# Editing an antibody Fv against an ArsR-type helix-turn-helix protein

The target was an HTH arsR-type domain-containing protein from the Patescibacteria group.

Target sequence (residues written without a prefix): MTKIKTSKQLERHFKGVANHRRIEILFLIQKLDGITLDEIAERIRCNIKTTSEHARRLTQAGLVNKRYQGREVAHSLSPYGKKFFSFIRTFSHS

Starting heavy (H:) and light (L:) chains, each numbered sequentially: VH: EVKLLESGPGLVAPSESLSITCTISGFSVSKNDFSWIRQPPGKGLEWLGVIDYDGDTNFNSLFKSRLSITRDNSKSQVFLEMDSLQTDDTAMYYCAKDLKRMGFIYWGQGTSVTVSS VL: EIVMTQSPKFMSTSIGDRVNITCKATQNVNDALTWYQQKPGQSPQALIFLADMRDTGVPARFTGSGSGTDFTLTINNVKSEDLADYFCLQDKQKPFTFGSGTKLEIK

All structures and effects on binding were a model's predictions, and none was measured.

## Step 1. H:p.Phe27Tyr

H:Phe27, in CDR-H1, had no steady target contact. The edit made for a better predicted binder and entered the working design. Tyrosine only grazed Glu42, while H:Ile105 gained a backbone hydrogen bond to Arg45 and H:Arg101 lost its salt bridge to Glu39. The added hydroxyl may have suited the nearby carboxylate.

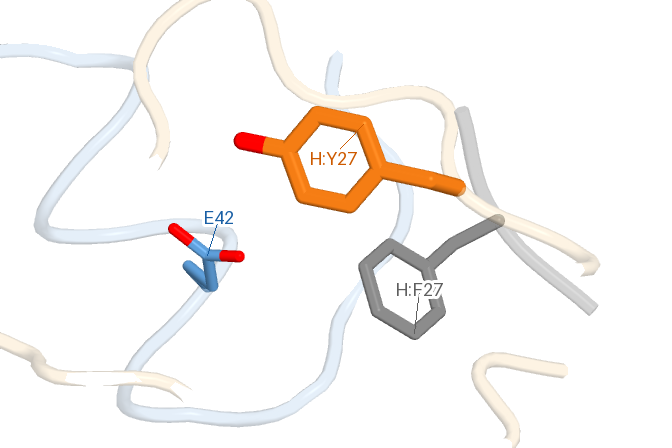
H:p.Phe27Tyr beside Glu42, with the old side chain gray, the new one orange and the target's residues blue. The close-ups each come from a single predicted structure, whose polar contacts are dashed; only those that persist from model to model count as bonds in the text.

## Step 2. H:p.Tyr27Phe/H:p.Tyr106Asp/L:p.Leu50Arg/L:p.Asp52Pro

H:Tyr27 brushed Glu42, and H:Tyr106 lay against Arg45. In CDR-L2, L:Leu50 contacted Lys31 and Leu32, and L:Asp52 paired with Lys31. The variant was predicted to hold the target far more weakly and was dropped. No reliable pose emerged. Trading an acid for a base near Lys31 plausibly hurt, although no edit was isolated.

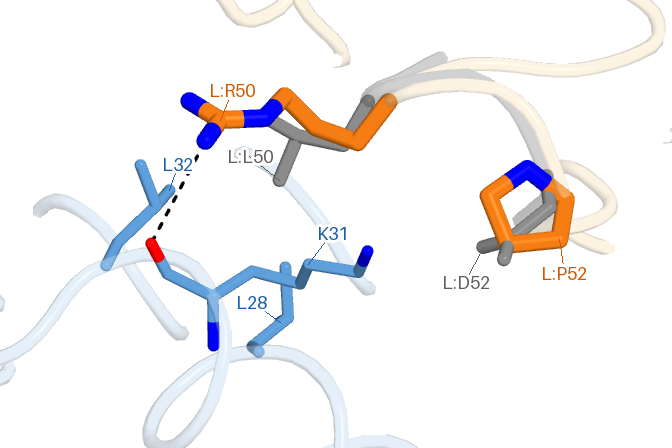
L:p.Leu50Arg/L:p.Asp52Pro with Leu28, Lys31 and Leu32.

## Step 3. H:p.Met102Gln/L:p.Asp31Gly/L:p.Asp52Ile/L:p.Thr56Asn

H:Met102, in CDR-H3, nestled against Leu32, Ile35 and Arg43. L:Asp31 and L:Asp52 formed salt bridges with Lys31, and L:Thr56 skimmed Arg21, Ile44 and Arg45. The predicted consequence was greatly weakened binding, so the set was discarded. The model could not place it confidently. Stripping Lys31 of its acidic partners and making a hydrophobic contact polar were both possible causes.

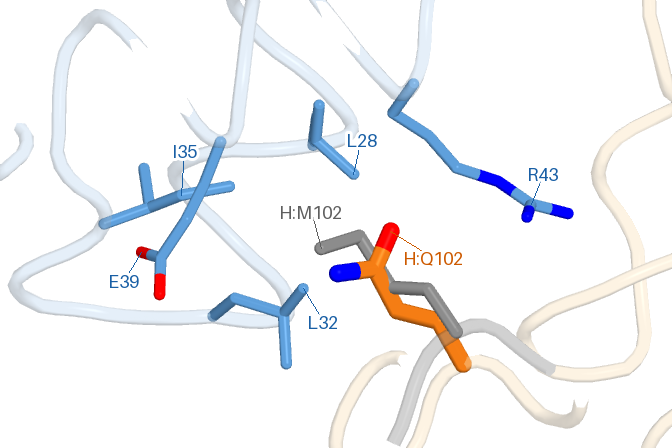
H:p.Met102Gln with Leu28, Leu32, Ile35, Glu39 and Arg43.

## Step 4. L:p.Asp31Ile

L:Asp31 reached from CDR-L1 to form a salt bridge with Lys31, on a target helix. Isoleucine seemed inconsequential for predicted binding and was not kept. It rested against the lysine, while L:Leu50 lost its backbone hydrogen bond to that residue. The salt bridge was apparently dispensable, perhaps because L:Asp52 still supplied a countercharge.

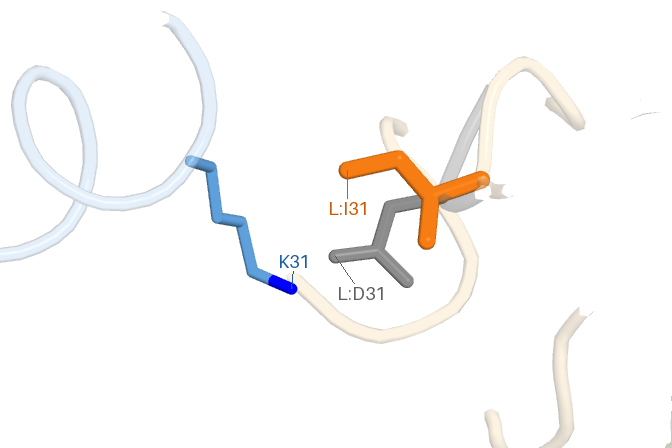
L:p.Asp31Ile beside the target's Lys31.

## Step 5. H:p.Met102Tyr

H:Met102 packed against Leu32, Ile35 and Arg43, and hydrogen-bonded to Arg43 through the backbone. What the edit produced was far weaker predicted binding, and methionine stayed. No trustworthy pose was found. A rigid, bulky ring probably could not fit where the slender, flexible methionine had.

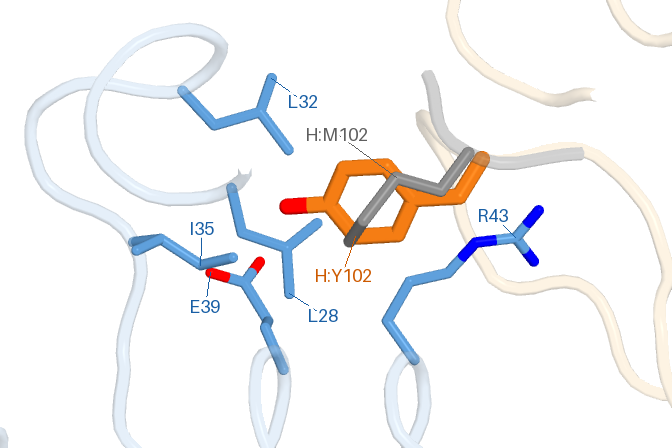
H:p.Met102Tyr with Leu28, Leu32, Ile35, Glu39 and Arg43.

## Step 6. L:p.Asp52Glu

L:Asp52 formed a salt bridge with Lys31. Relative to the working design, glutamate kept predicted affinity near baseline and was not adopted. The longer acid retained the bridge, packed against the lysine and also paired with Arg89. Exposed ion pairs often repay little more than the cost of shedding water, which might explain the absence of a gain.

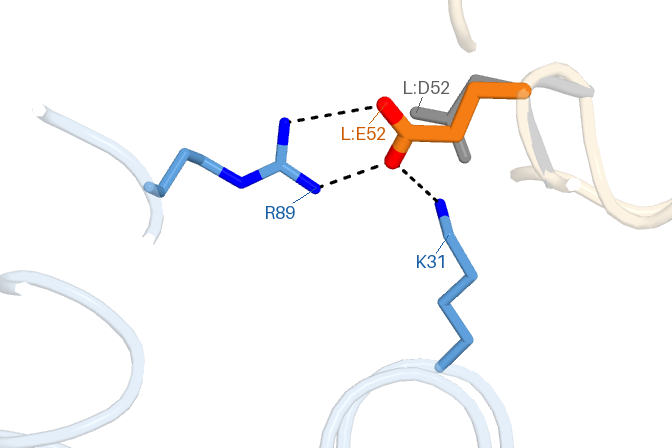
L:p.Asp52Glu with the target's Lys31 and Arg89.

## Step 7. L:p.Asp31Gln

L:Asp31 was an ionic partner of Lys31. Glutamine made for an essentially unchanged binder in the prediction, and aspartate remained. The neutral amide hydrogen-bonded to the lysine. Together with step 4, this suggested that the position did not require a charge.

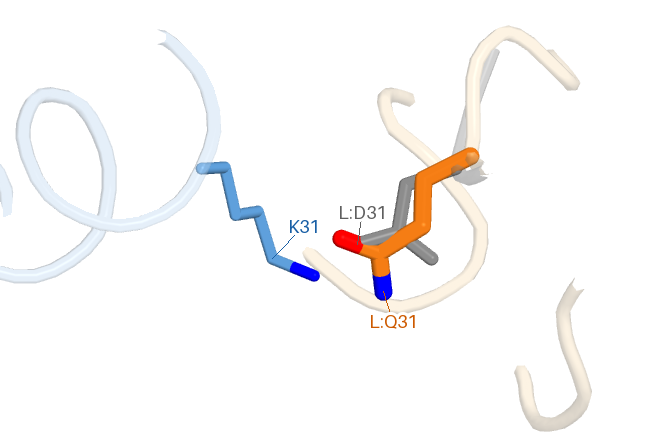
L:p.Asp31Gln beside the target's Lys31.

## Step 8. L:p.Leu50Glu

L:Leu50 lay against Lys31 and Leu32, with a backbone hydrogen bond to the lysine. With glutamate there, the target was expected to be held far more weakly, so leucine stayed. The pose became uncertain. Despite the nearby positive charge, this site probably needed a nonpolar side chain to cover Leu32 and the lysine's hydrocarbon stem.

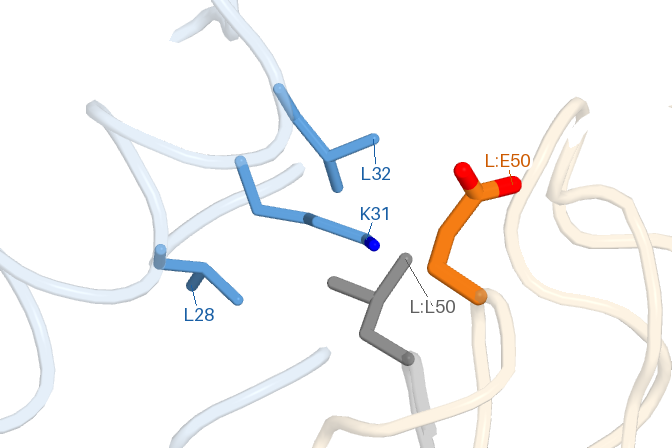
L:p.Leu50Glu with Leu28, Lys31 and Leu32.

## Step 9. H:p.Lys31Asp/H:p.Leu99Gly/L:p.Asp31Gly/L:p.Phe49Leu

H:Lys31 lightly touched Glu42, and H:Leu99 packed against Glu42 and Arg43. L:Asp31 paired with the target's Lys31, while the framework residue L:Phe49 met Leu28 and Arg43. The computed consequence was severely weakened binding, and nothing was retained. No convincing complex formed. Smaller side chains around Arg43, or repulsion from Glu42, could have been responsible.

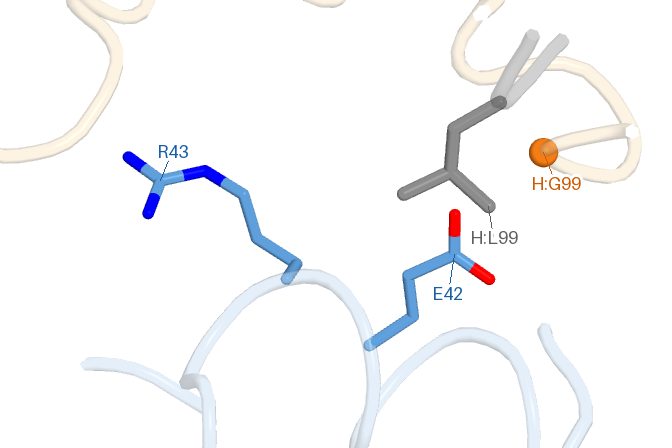
H:p.Leu99Gly with Glu42 and Arg43.

## Step 10. H:p.Leu99Ile

H:Leu99, in CDR-H3, leaned on the helical residues Glu42 and Arg43. Its isomer appeared to make little difference to predicted binding and was set aside. Isoleucine kept the Glu42 contact but not the Arg43 one, suggesting that similar nonpolar bulk sufficed.

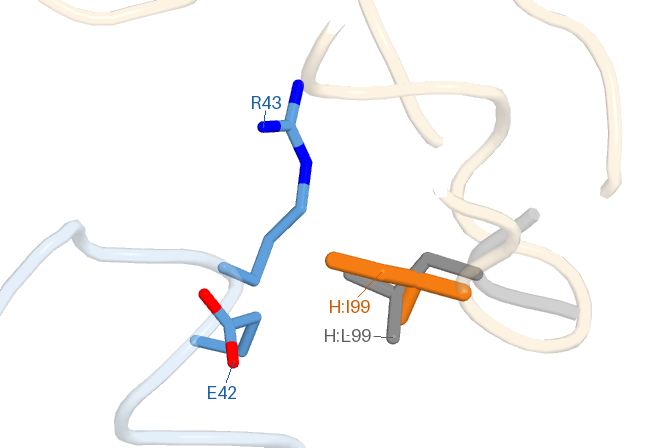
H:p.Leu99Ile with Glu42 and Arg43.

## Step 11. L:p.Asn30Asp

L:Asn30, in CDR-L1, made no lasting target contact. The edit left modelled binding about the same and was not carried forward. Aspartate likewise found no partner. The salt bridge from H:Lys97 to Glu42 disappeared, a change that the local contacts did not explain.

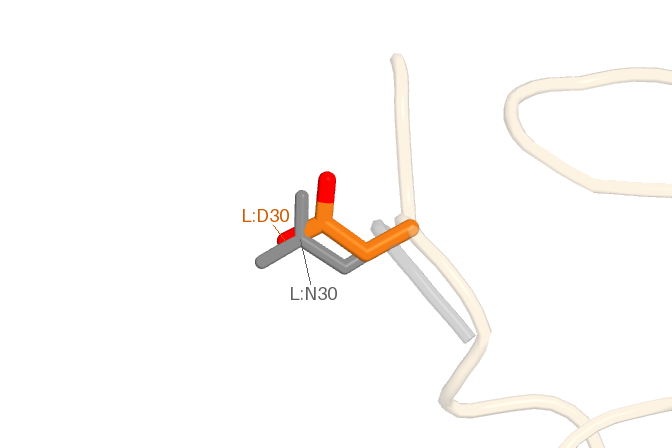
L:p.Asn30Asp, with no target residue close enough to draw.

## Step 12. H:p.Lys97Arg

H:Lys97, in CDR-H3, formed a salt bridge with Glu42. Arginine raised predicted affinity above the baseline and joined the working design. It kept the bridge and also packed against Glu42, while L:Thr56 settled against Arg45. The broad, flat guanidinium group probably engaged the carboxylate more fully than lysine's amine had.

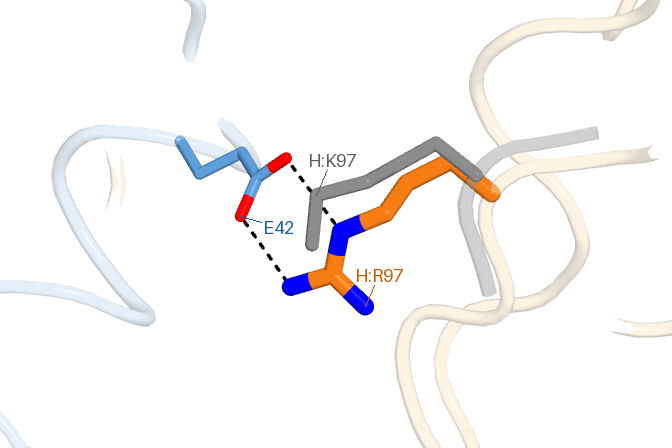
H:p.Lys97Arg beside Glu42.

## Step 13. H:p.Tyr27Arg/H:p.Arg101Phe/L:p.Phe49Ala/L:p.Asp55Glu

H:Tyr27 by now hydrogen-bonded to Glu42. H:Arg101 rested on Leu32, L:Phe49 rested on Arg43, and L:Asp55 formed salt bridges with Arg43 and Arg45. The combination made for a far worse predicted binder and was dropped. Its placement was unreliable. Removing the ring and lengthening the acid may have disturbed the fit around Arg43, though the heavy-chain edits could also have contributed.

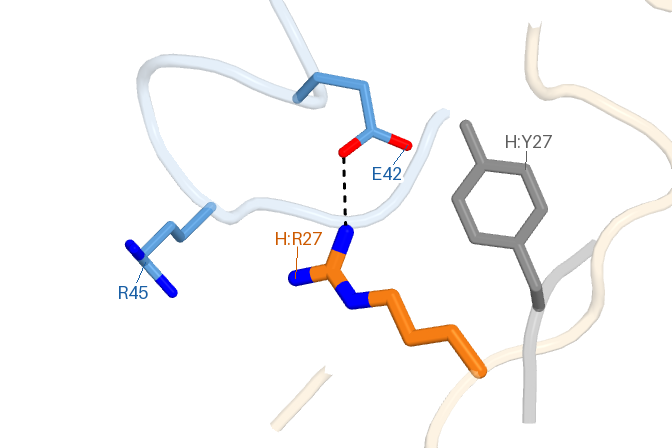
H:p.Tyr27Arg with Glu42 and Arg45.

## Step 14. L:p.Lys92Leu

L:Lys92, in CDR-L3, had no consistent contact with the target. With leucine, the target was predicted to be held about equally tightly, and lysine stayed. Leucine made no steady contact either, so the position seemed to lie outside the interface.

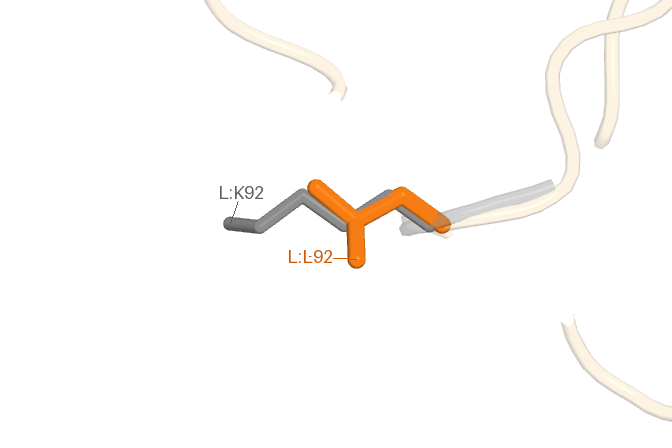
L:p.Lys92Leu, with no target residue within drawing distance.

## Step 15. L:p.Asp31Glu

L:Asp31 still paired with Lys31. The predicted consequence of lengthening it was preserved binding, and the working design stood. Glutamate maintained the salt bridge, and H:Ile105 picked up contact with Glu42. The flexible lysine could presumably accommodate either acid.

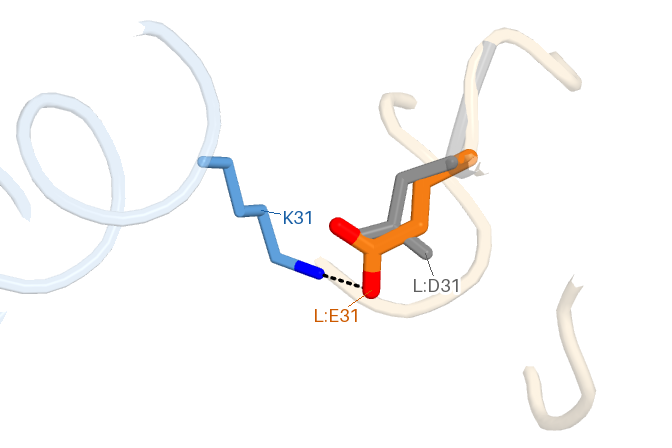
L:p.Asp31Glu beside the target's Lys31.

## Step 16. H:p.Tyr27Leu/H:p.Leu99Phe/H:p.Arg101Ser/H:p.Ile105Pro

H:Tyr27 hydrogen-bonded to Glu42, H:Leu99 contacted Glu42 and Arg43, and H:Arg101 touched Leu32. H:Ile105 packed against Arg43 and Arg45, with a backbone hydrogen bond to the latter. The set seemed highly unfavorable to predicted binding and was discarded. No dependable pose resulted. Proline might have distorted CDR-H3, and leucine lacked tyrosine's hydroxyl, but the effects could not be separated.

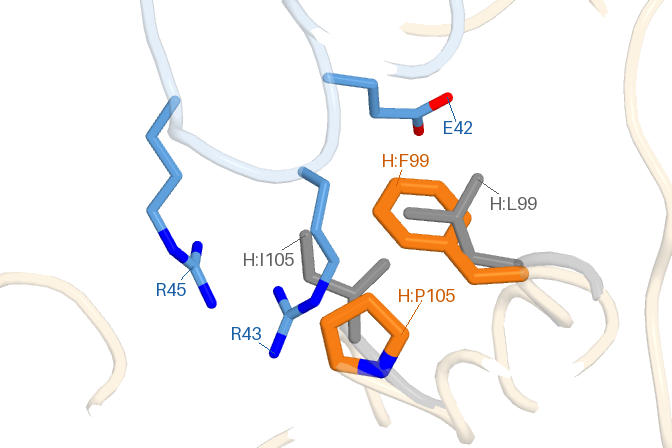
H:p.Leu99Phe/H:p.Ile105Pro, laid onto the earlier design's pose, with Glu42, Arg43 and Arg45.

## Step 17. H:p.Asp56Lys/H:p.Arg101Lys/L:p.Asp31Glu/L:p.Ala32Val

H:Asp56, in CDR-H2, and L:Ala32, in CDR-L1, had no steady target contacts. H:Arg101 lay against Leu32, and L:Asp31 paired with Lys31. These edits produced tighter predicted binding, and all entered the working design. H:Lys101 and L:Glu31 kept the former contacts, H:Lys56 and L:Val32 gained none, and H:Met102 added packing against Glu39. Because L:p.Asp31Glu alone had been neutral, the gain probably involved the other edits, but the contacts did not reveal which.

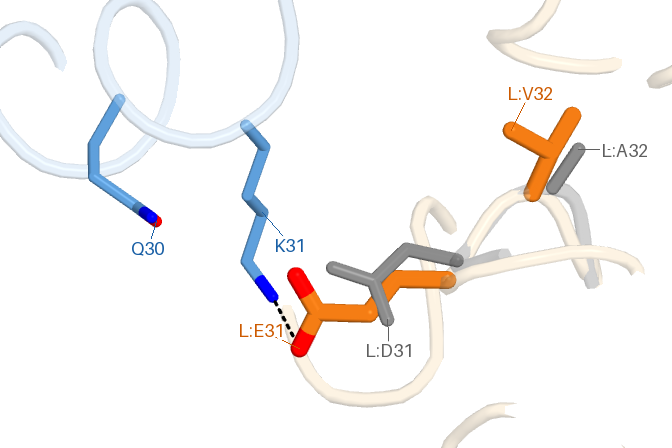
L:p.Asp31Glu/L:p.Ala32Val with the target's Gln30 and Lys31.

## Step 18. H:p.Tyr27His/H:p.Arg97Lys/L:p.Leu50Gln/L:p.Met53Phe

H:Tyr27 and H:Arg97 both engaged Glu42. L:Leu50 covered Lys31 and Leu32, and L:Met53 lay along a helix, against Glu24, Phe27, Leu28 and Lys31. The set lowered predicted affinity far below the baseline and was not kept. The model found no secure pose. Undoing the arginine of step 12 and making L:Leu50 polar were plausible contributors, though neither was isolated here.

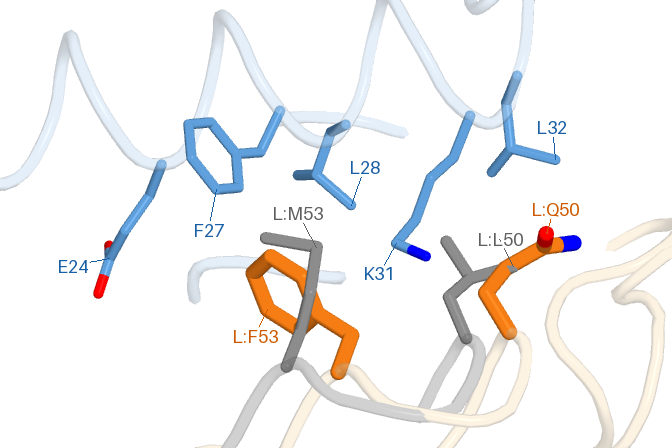
L:p.Met53Phe/L:p.Leu50Gln with Glu24, Phe27, Leu28, Lys31 and Leu32.

## The resulting design

The best design came from step 17 and carried H:p.Phe27Tyr/H:p.Asp56Lys/H:p.Lys97Arg/H:p.Arg101Lys/L:p.Asp31Glu/L:p.Ala32Val. It was predicted to bind far better than the starting design, with a confidently modelled interface.

Its sequences were: VH: EVKLLESGPGLVAPSESLSITCTISGYSVSKNDFSWIRQPPGKGLEWLGVIDYDGKTNFNSLFKSRLSITRDNSKSQVFLEMDSLQTDDTAMYYCARDLKKMGFIYWGQGTSVTVSS VL: EIVMTQSPKFMSTSIGDRVNITCKATQNVNEVLTWYQQKPGQSPQALIFLADMRDTGVPARFTGSGSGTDFTLTINNVKSEDLADYFCLQDKQKPFTFGSGTKLEIK

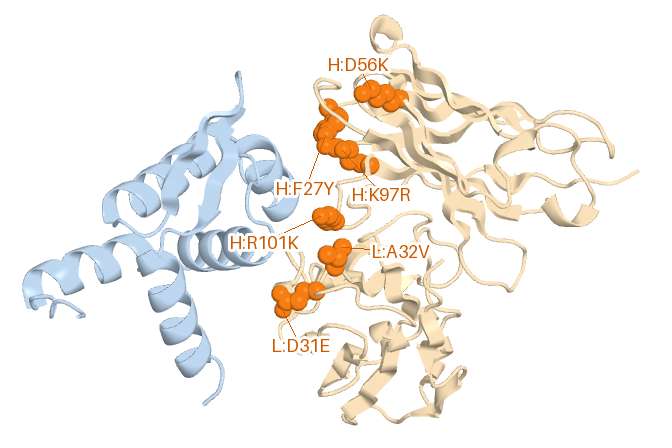
The whole final complex, with the target pale blue, the binder pale orange and side chains differing from the start as orange spheres.

## What the predictions favored

CDR-H3 and CDR-L2 carried most of the interface. At Glu42, the predictions favored a hydroxyl-bearing ring at H:Tyr27 and a guanidinium at H:Arg97, each an improvement on its own. Leucine or isoleucine served alongside them at H:99.

Around Leu32, they favored flexible or aliphatic nonpolar side chains, namely H:Met102 and L:Leu50. Tyrosine at the former and glutamate at the latter were the clearest things to avoid, as each alone sharply weakened predicted binding.

The target's Lys31 accepted either acid at L:52, and acidic, amide or nonpolar partners at L:31. Extra charge pairing was not automatically rewarded, and the edits at L:30 and L:92, away from the target, brought nothing.

The final model also placed L:Met53 against the Phe27–Leu28 patch, L:Phe49 and H:Ile105 against Arg43, an acid at L:55 against Arg43 and Arg45, and H:Lys31 against Glu72. These positions were never edited alone, so their requirements remained less certain. Every combination that altered them fared far worse, however, so the predictions favored preserving this packing and these charge pairs.